The starting design was a 123-residue nanobody modelled against bacterial ribosomal protein L30E.

Starting design: EVQLVESGGGVVQPGGSLRLSCAASGFTFLFNDMYWYRQAAGIERELIASINGYGRWRYVDSVKGRFTISRDNSENTMYLQMNSLRAEDTGLYYCASHVFSIIGHRIELQDYWGQGTLVTVSS

Target: MNDRILSLLGICKRAGKLITGADTTIDSIRKSKAKLVIFANDFSKSSKKSVQTAADECNVKTLTMNRSKEEIGFALGKICGVMTTEDKGFADKLEQLIENESGGELYDKI

Modelled complex:
Amino acid sequence: MNDRILSLLGICKRAGKLITGADTTIDSIRKSKAKLVIFANDFSKSSKKSVQTAADECNVKTLTMNRSKEEIGFALGKICGVMTTEDKGFADKLEQLIENESGGELYDKI
Amino acid sequence: EVQLVESGGGVVQPGGSLRLSCAASGFTFLFNDMYWYRQAAGIERELIASINGYGRWRYVDSVKGRFTISRDNSENTMYLQMNSLRAEDTGLYYCASHVFSIIGHRIELQDYWGQGTLVTVSS
């Protein structure tokens, strides 16, 4: 089928469970609320380093998905390079889908 | 139970128009991305158009400018307006969605397809 990861991110945002942007993600990490941090594959190195440092210090898992900021922007209604969720259910499913993609491929792109 | 039911297929001459409908039930239509696929004989099913929960849409190049995808969230229905039809548009047209549900304390994904509606473009 089509892009399951972007579809779930869209649902996560519409449910009010997705936090986007570097500063808000770092705030969620520092408050020990973030359950998973996700980067676009073209997120800037400097911004990524700032978020990664916070995540490492607070033991929050990070993943990079093979999607650009523009592709994520299509799904979310705005361009986004980094995001997190504080919802364990969404975090676990997103983690599963992104990691399974590393072992397989999603081909349904327009 | 999740159901996707296509309608509106038929036989038309080249240059003609058809409007396909996909009636959805059994899930939260407003949140879900919806897709149109088509399958010509002997060819793998191809994605031709998508529309997400924010109303953003994409098309493959072969249908751009001729096909228009839309959704009516109050009727739980997606549409495909097909204009300027060509012989190569002949095929079985499916609607599809990724449906996410909460089972216990986790989120599960299932992919659903309609039965397809046949479009034949012939002179």
């Amino acid at each position: 089928m089509n892009d399951r990861i972007l579809s779930l991110l869209g649902i996560c945002k519409r449910a009010g469970k997705l936090i986007t942007g570097a500063d808000t993600t770092i705030d969620s990490i520092r408050k020990s609320k973030a359950k998973l941090v996700i980067f676009a594959n073209d997120f800037s190195k400097s911004s990524k380093k700032s978020v990664q440092t916070a995540a490492d210090e607070c033991n929050v898992k990070t993943l990079t998905m093979n999607r650009s900021k523009e592709e994520i922007g299509f799904a979310l209604g705005k361009i986004c390079g980094v995001m997190t969720t504080e919802d364990k259910g969404f975090a676990d499913k997103l983690e599963q889908l992104i990691e399974n993609e590393s072992g397989g491929e999603l081909y349904d792109k327009i | 139970e999740v159901q996707l039911v296509e309608s509106g297929g038929g036989v038309v001459q080249p240059g003609g128009s058809l409007r396909l409908s996909c009636a959805a039930s059994g899930f939260t239509f407003l949140f879900n991305d919806m897709y149109w696929y088509r399958q010509a004989a002997g060819i793998e099913r191809e994605l031709i158009a998508s529309i997400n929960g924010y109303g953003r849409w994409r098309y493959v190049d072969s249908v751009k400018g001729r096909f228009t995808i839309s959704r009516d969230n109050s009727e739980n229905t997606m549409y495909l307006q097909m204009n300027s039809l060509r012989a190569e548009d002949t095929g079985l047209y499916y609607c599809a969605s990724h449906v996410f549900s909460i089972i216990g304390h986790r989120i599960e994904l299932q992919d659903y397809w309609g039965q397809g509606t046949l479009v034949t473009v012939s002179s």

All structures and binding outcomes here were computed, and none was measured. Numbering is sequential along each chain, not by an antibody scheme.

The binder's CDR3 lay across helices, with His98 and Phe100 against the target's N-terminal region and Ile107 against target Gly89, Phe90 and Lys93. Its Glu108 and Asp111 formed salt bridges to target Lys93 and Arg4, respectively. CDR1 touched target Arg14, CDR2 gathered around target Phe74, and binder Tyr35 and Leu47 met target Asn2.

Each mutant carried one binder edit and was compared with the reference, the best design up to that point.

## Mutant 1: Arg56→Gly

Predicted binding after Arg56→Gly was about unchanged. Removing this CDR2 side chain cost most of its contact with target Phe74, but binder Tyr54 gained hydrogen bonds to the backbone of target Gly10 and Arg14, perhaps compensating. The starting design remained the reference.

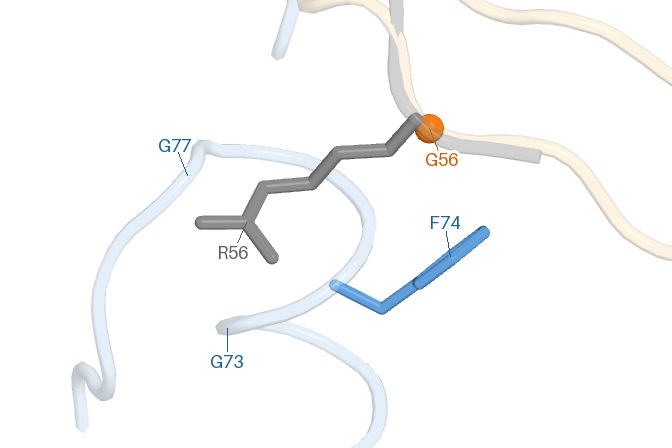
Arg56→Gly beside target Gly73, Phe74 and Gly77, with the old side chain gray, the new one orange and target residues blue. Dashes in these pictures mark polar contacts in a single prediction; the text counts only contacts that most of the models share.

## Mutant 2: Phe31→Leu

The Phe31→Leu mutant, set against the reference, was predicted to be an equivalent binder. Both hydrophobic side chains rested on target Arg14 from CDR1. Leucine's backbone added a hydrogen bond to that arginine without evident benefit, and phenylalanine stayed.

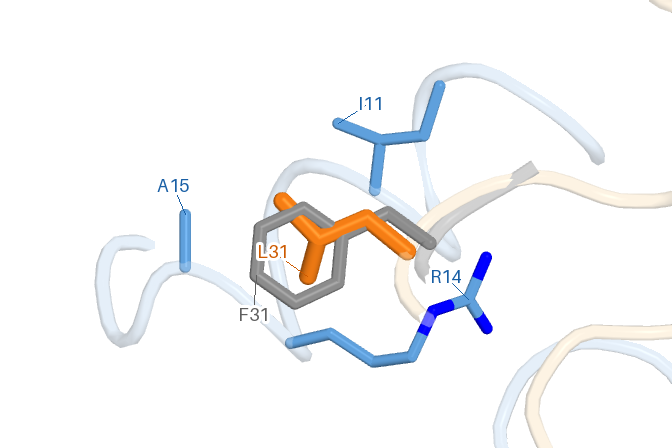
Phe31→Leu near target Ile11, Arg14 and Ala15.

## Mutant 3: Phe100→His

Our model suggested that Phe100→His severely hindered recognition of the target. Phenylalanine had lain against target Ser7, Leu8 and Ile11, whereas the mutant could not be placed reliably and was dropped. A polar imidazole probably suited this largely hydrophobic patch poorly.

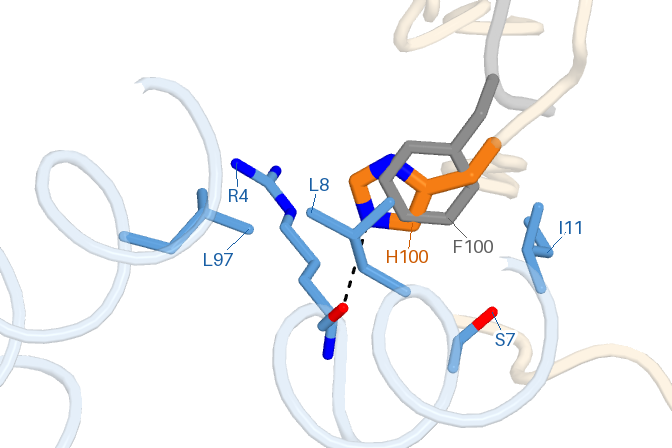
Phe100→His with target Ser7, Leu8 and Ile11.

## Mutant 4: Ile107→Val

Against the reference, Ile107→Val won on predicted binding and was carried forward. Valine, one carbon smaller, kept the contacts with target Gly89, Phe90 and Lys93. Binder Phe31 now reached target Ala15, and the backbone of binder Leu109 hydrogen-bonded to target Arg4, suggesting that the smaller residue let the binder settle better.

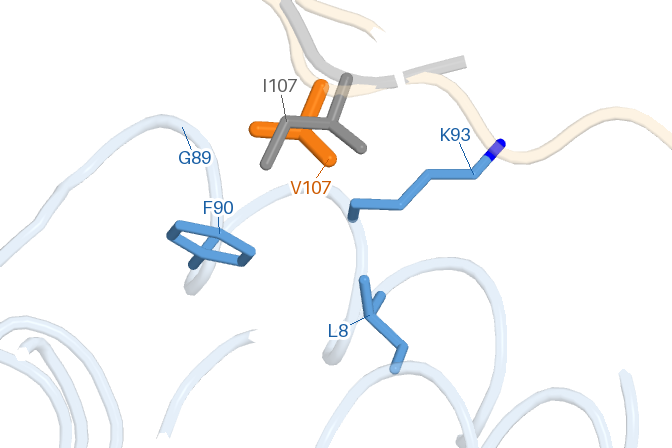
Ile107→Val beside target Gly89, Phe90 and Lys93.

## Mutant 5: Phe31→Leu

Computed binding after Phe31→Leu, now alongside Val107, was essentially unchanged. Leucine again made a backbone hydrogen bond to target Arg14 but missed target Ala15, while binder Arg56 bonded to the backbone of target Gly73. These changes may have cancelled, and the edit was not kept.

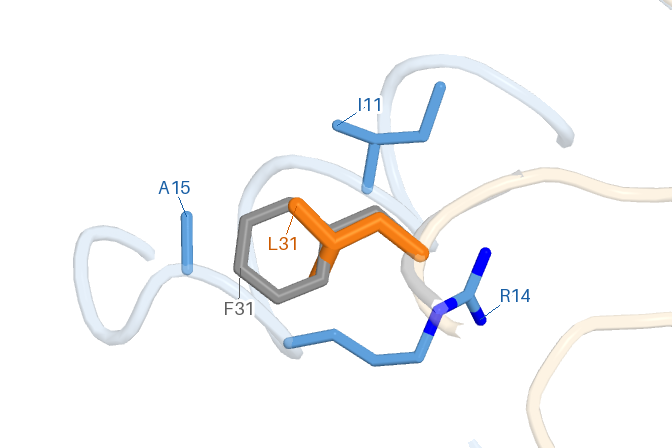
Phe31→Leu with target Ile11, Arg14 and Ala15.

## Mutant 6: Ile102→Tyr

The Ile102→Tyr mutant was modelled as binding about as well as the reference. Isoleucine had made no lasting target contact from this CDR3 position, while tyrosine hydrogen-bonded to target Asp87. Such bonds compete with water and may yield little net gain. The reference stood.

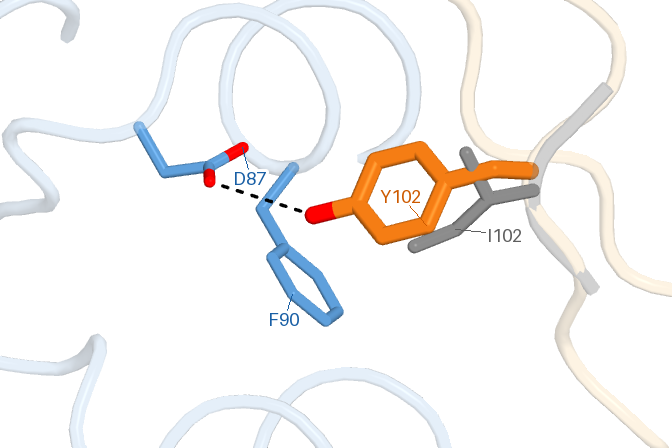
Ile102→Tyr near target Asp87 and Phe90.

## Mutant 7: Val107→Ser

The model indicated that Val107→Ser greatly impaired recognition. Valine's packing against target Gly89, Phe90 and Lys93 gave way to an uncertain binding arrangement. A small hydroxyl side chain presumably could not replace a nonpolar surface beside the aromatic ring, so valine stayed.

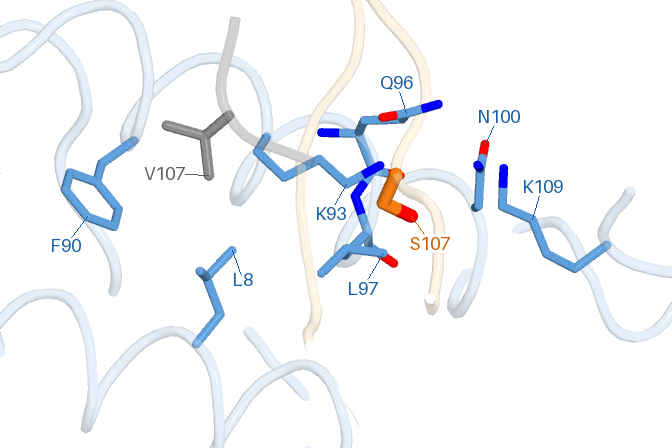
Val107→Ser laid onto the earlier design's pose, near target Leu8, Phe90 and Lys93.

## Mutant 8: Gly53→Glu

Against the reference, Gly53→Glu lost on predicted binding. Glycine had only grazed target Arg14, and glutamate formed a salt bridge with it. However, binder Tyr54 lost that arginine, binder Phe31 lost target Ala15, and binder Glu108 lost its bridge to target Lys93. These costs apparently outweighed the new ion pair and some extra packing by binder Phe100.

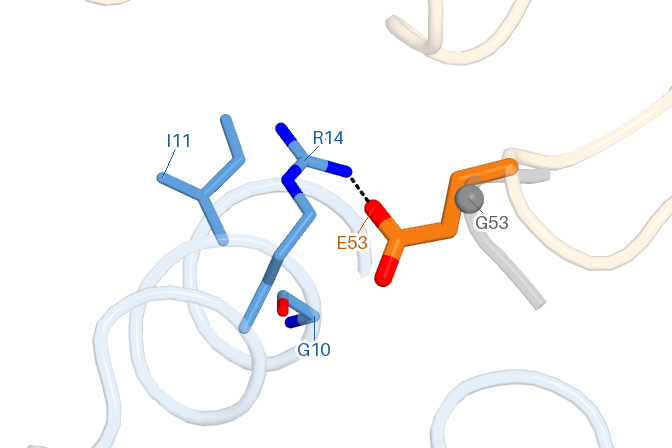
Gly53→Glu beside target Gly10, Ile11 and Arg14.

## Mutant 9: Val107→Phe

Predicted binding after Val107→Phe was sharply reduced. No dependable pose emerged, so the cause could only be inferred: the space valine occupied against target Gly89, Phe90 and Lys93 was probably too tight for a ring, however hydrophobic.

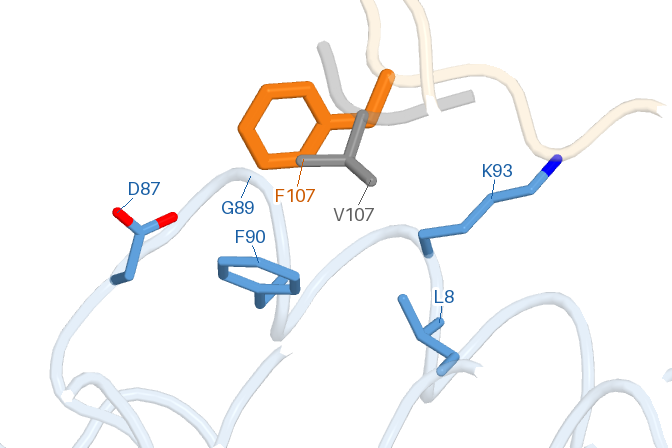
Val107→Phe with target Gly89, Phe90 and Lys93.

## Mutant 10: Tyr54→Arg

The Tyr54→Arg mutant, set against the reference, was a weaker predicted binder. The CDR2 tyrosine had rested on target Lys13, Arg14 and Leu76. Arginine touched target Leu76 and Gly77 but brought a positive charge close to target Lys13, a likely repulsion. Binder Glu108 also lost its salt bridge, and tyrosine was retained.

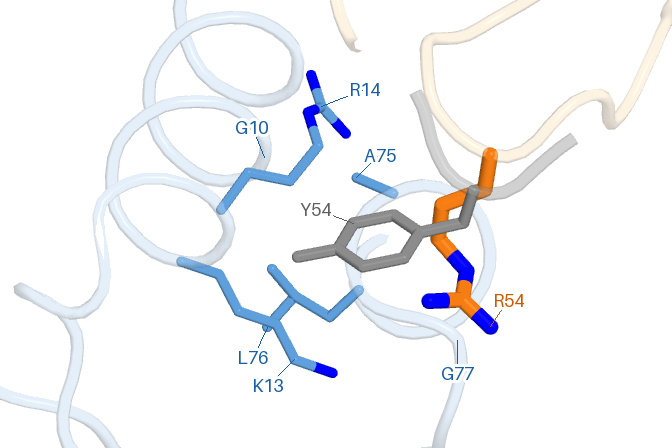
Tyr54→Arg among target Lys13, Arg14, Leu76 and Gly77.

## Mutant 11: Phe100→Ala

Our model suggested that Phe100→Ala enhanced recognition, and this mutant became the reference. Phenylalanine had by then been packing only against target Ile11, a contact that alanine's methyl group preserved. Binder Tyr54 gained a hydrogen bond to target Lys13, and binder Arg56 one to the backbone of target Gly73. Shedding bulk while staying nonpolar may have improved the seating of CDR2.

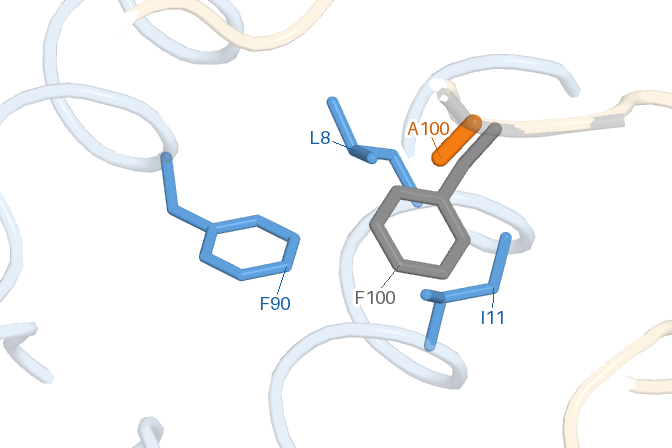
Phe100→Ala near target Leu8, Ile11 and Phe90.

## Mutant 12: Val107→Asp

Against the reference, Val107→Asp lost heavily on computed binding. The mutant found no reliable placement. Putting a carboxylate where valine had met target Gly89 and Phe90 probably cost more in lost hydration than nearby target Lys93 could repay.

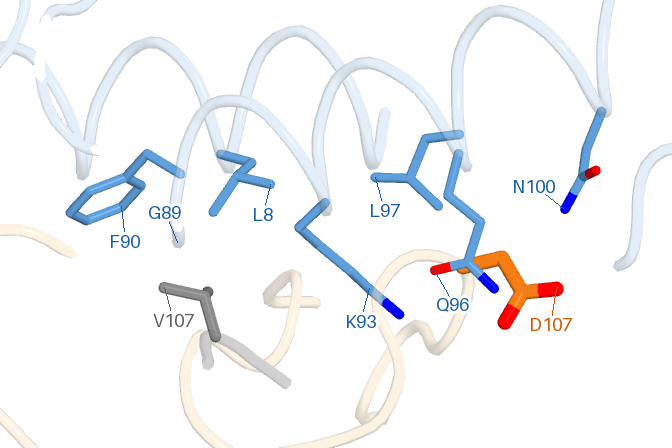
Val107→Asp laid onto the earlier design's pose, near target Gly89, Phe90 and Lys93.

## Mutant 13: Asn32→Leu

Modelled binding after Asn32→Leu was reduced. The CDR1 asparagine had brushed target Ile11 and Arg14, and leucine brushed only the latter. The harm seemed indirect: despite gains elsewhere, binder Phe31 lost target Ala15 and binder Tyr54 lost its hydrogen bond to target Lys13.

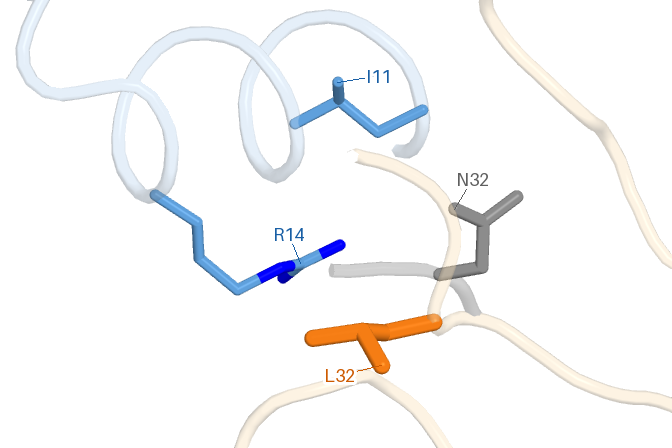
Asn32→Leu beside target Ile11 and Arg14.

## Mutant 14: His98→Gln

The His98→Gln mutant was predicted to bind more weakly than the reference. Glutamine still touched target Asn2 and Arg4 but lacked histidine's hydrogen bond to the former and its contact with target Ser7. Contacts around target Arg14 also shifted, breaking a salt bridge from binder Asp33. The rigid ring may have positioned its polar atoms better than a flexible amide.

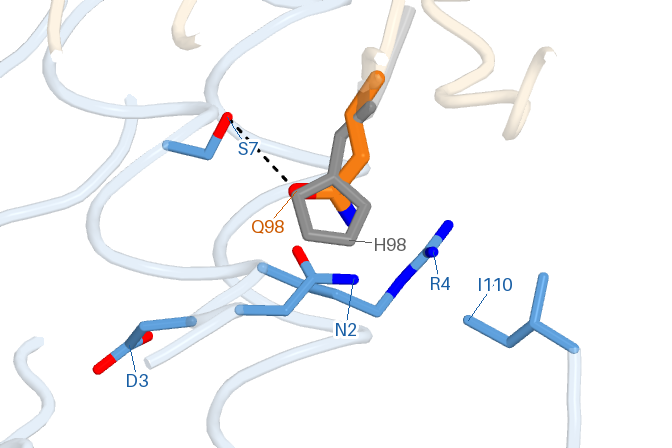
His98→Gln with target Asn2, Arg4 and Ser7.

## Mutant 15: Asp33→Asn

The model suggested that Asp33→Asn hindered recognition. The CDR1 aspartate had lain against target Ser7 and paired with target Arg14. Asparagine, similar in size but neutral, lost the salt bridge and most of the serine contact, pointing to charge as the useful property. Aspartate stayed.

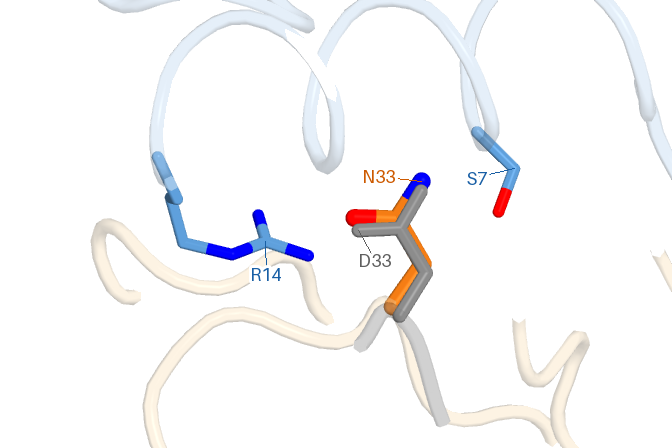
Asp33→Asn near target Ser7 and Arg14.

## Mutant 16: Ile102→Tyr

Against the reference, which now held Ala100, Ile102→Tyr won on predicted binding and was kept. Tyrosine again replaced an unengaged side chain with a hydrogen bond to target Asp87, and this time binder Asn32 settled against target Ile11. Only binder position 100 differed from the earlier tie, so the benefit may have depended on the room left by alanine.

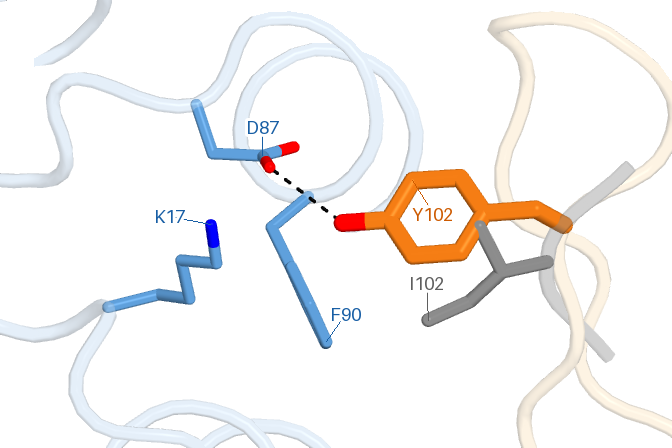
Ile102→Tyr beside target Lys17, Asp87 and Phe90.

## Mutant 17: Leu30→Ser

Predicted binding after Leu30→Ser was improved, and the edit joined the reference. Both residues merely grazed target Arg14 from CDR1, so the contacts did not explain the gain.

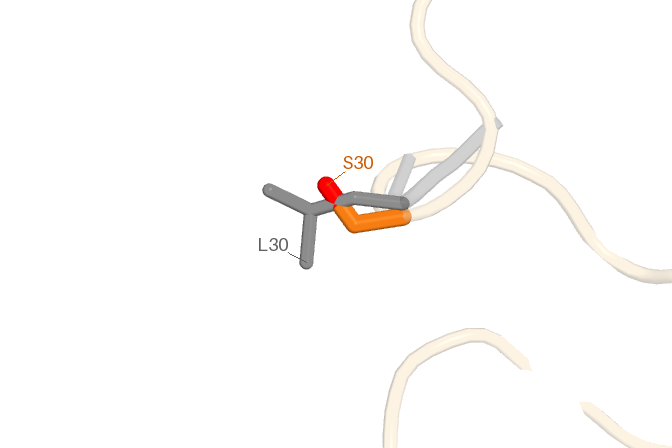
Leu30→Ser, with no target residue close enough to be drawn.

## Mutant 18: Asn32→Gly

The Asn32→Gly mutant, set against the reference, was a weaker predicted binder. Packing against target Ile11 faded, binder Phe31 lost target Ala15, and binder Tyr54 lost hydrogen bonds to target Lys13 and the target Leu76 backbone. Leucine had caused similar losses, suggesting that asparagine helped to organize its neighbours.

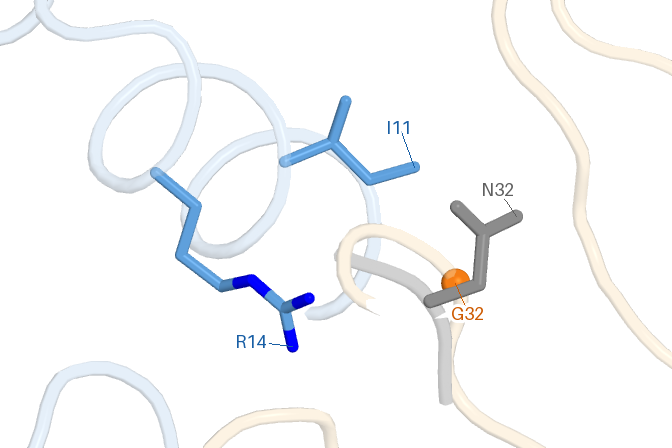
Asn32→Gly near target Ile11 and Arg14.

## The final design and the target's preferences

The best design combined Leu30→Ser, Phe100→Ala, Ile102→Tyr and Ile107→Val. It had a confidently modelled interface and was predicted to bind far better than the start.

Final design: EVQLVESGGGVVQPGGSLRLSCAASGFTFSFNDMYWYRQAAGIERELIASINGYGRWRYVDSVKGRFTISRDNSENTMYLQMNSLRAEDTGLYYCASHVASYIGHRVELQDYWGQGTLVTVSS

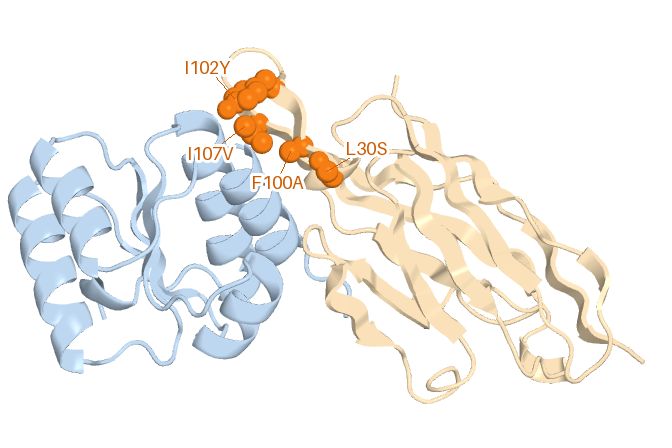
The final complex, with the target pale blue, the binder pale orange and side chains that differ from the start as orange spheres.

The predictions favored compact, nonpolar side chains at two CDR3 positions: alanine at 100 against target Ile11, and valine at 107 against target Gly89, Phe90 and Lys93. With these in place, they preferred tyrosine at 102, reaching target Asp87. They also favored binder His98 at target Asn2, a negative charge at binder 33 facing target Arg14, and the neutral ring of binder Tyr54 beside target Lys13. In CDR1, Ser30 and Asn32 were preferred, while position 31 accepted either phenylalanine or leucine. Binder Glu108 and Asp111 paired with target Lys93 and Arg4, although neither was varied.

The choices most strongly disfavored were histidine at binder 100 and a polar, charged or aromatic residue at 107. The predictions also argued against a positive charge beside target Lys13, and against glutamate at binder 53, whose new salt bridge came at the expense of existing contacts.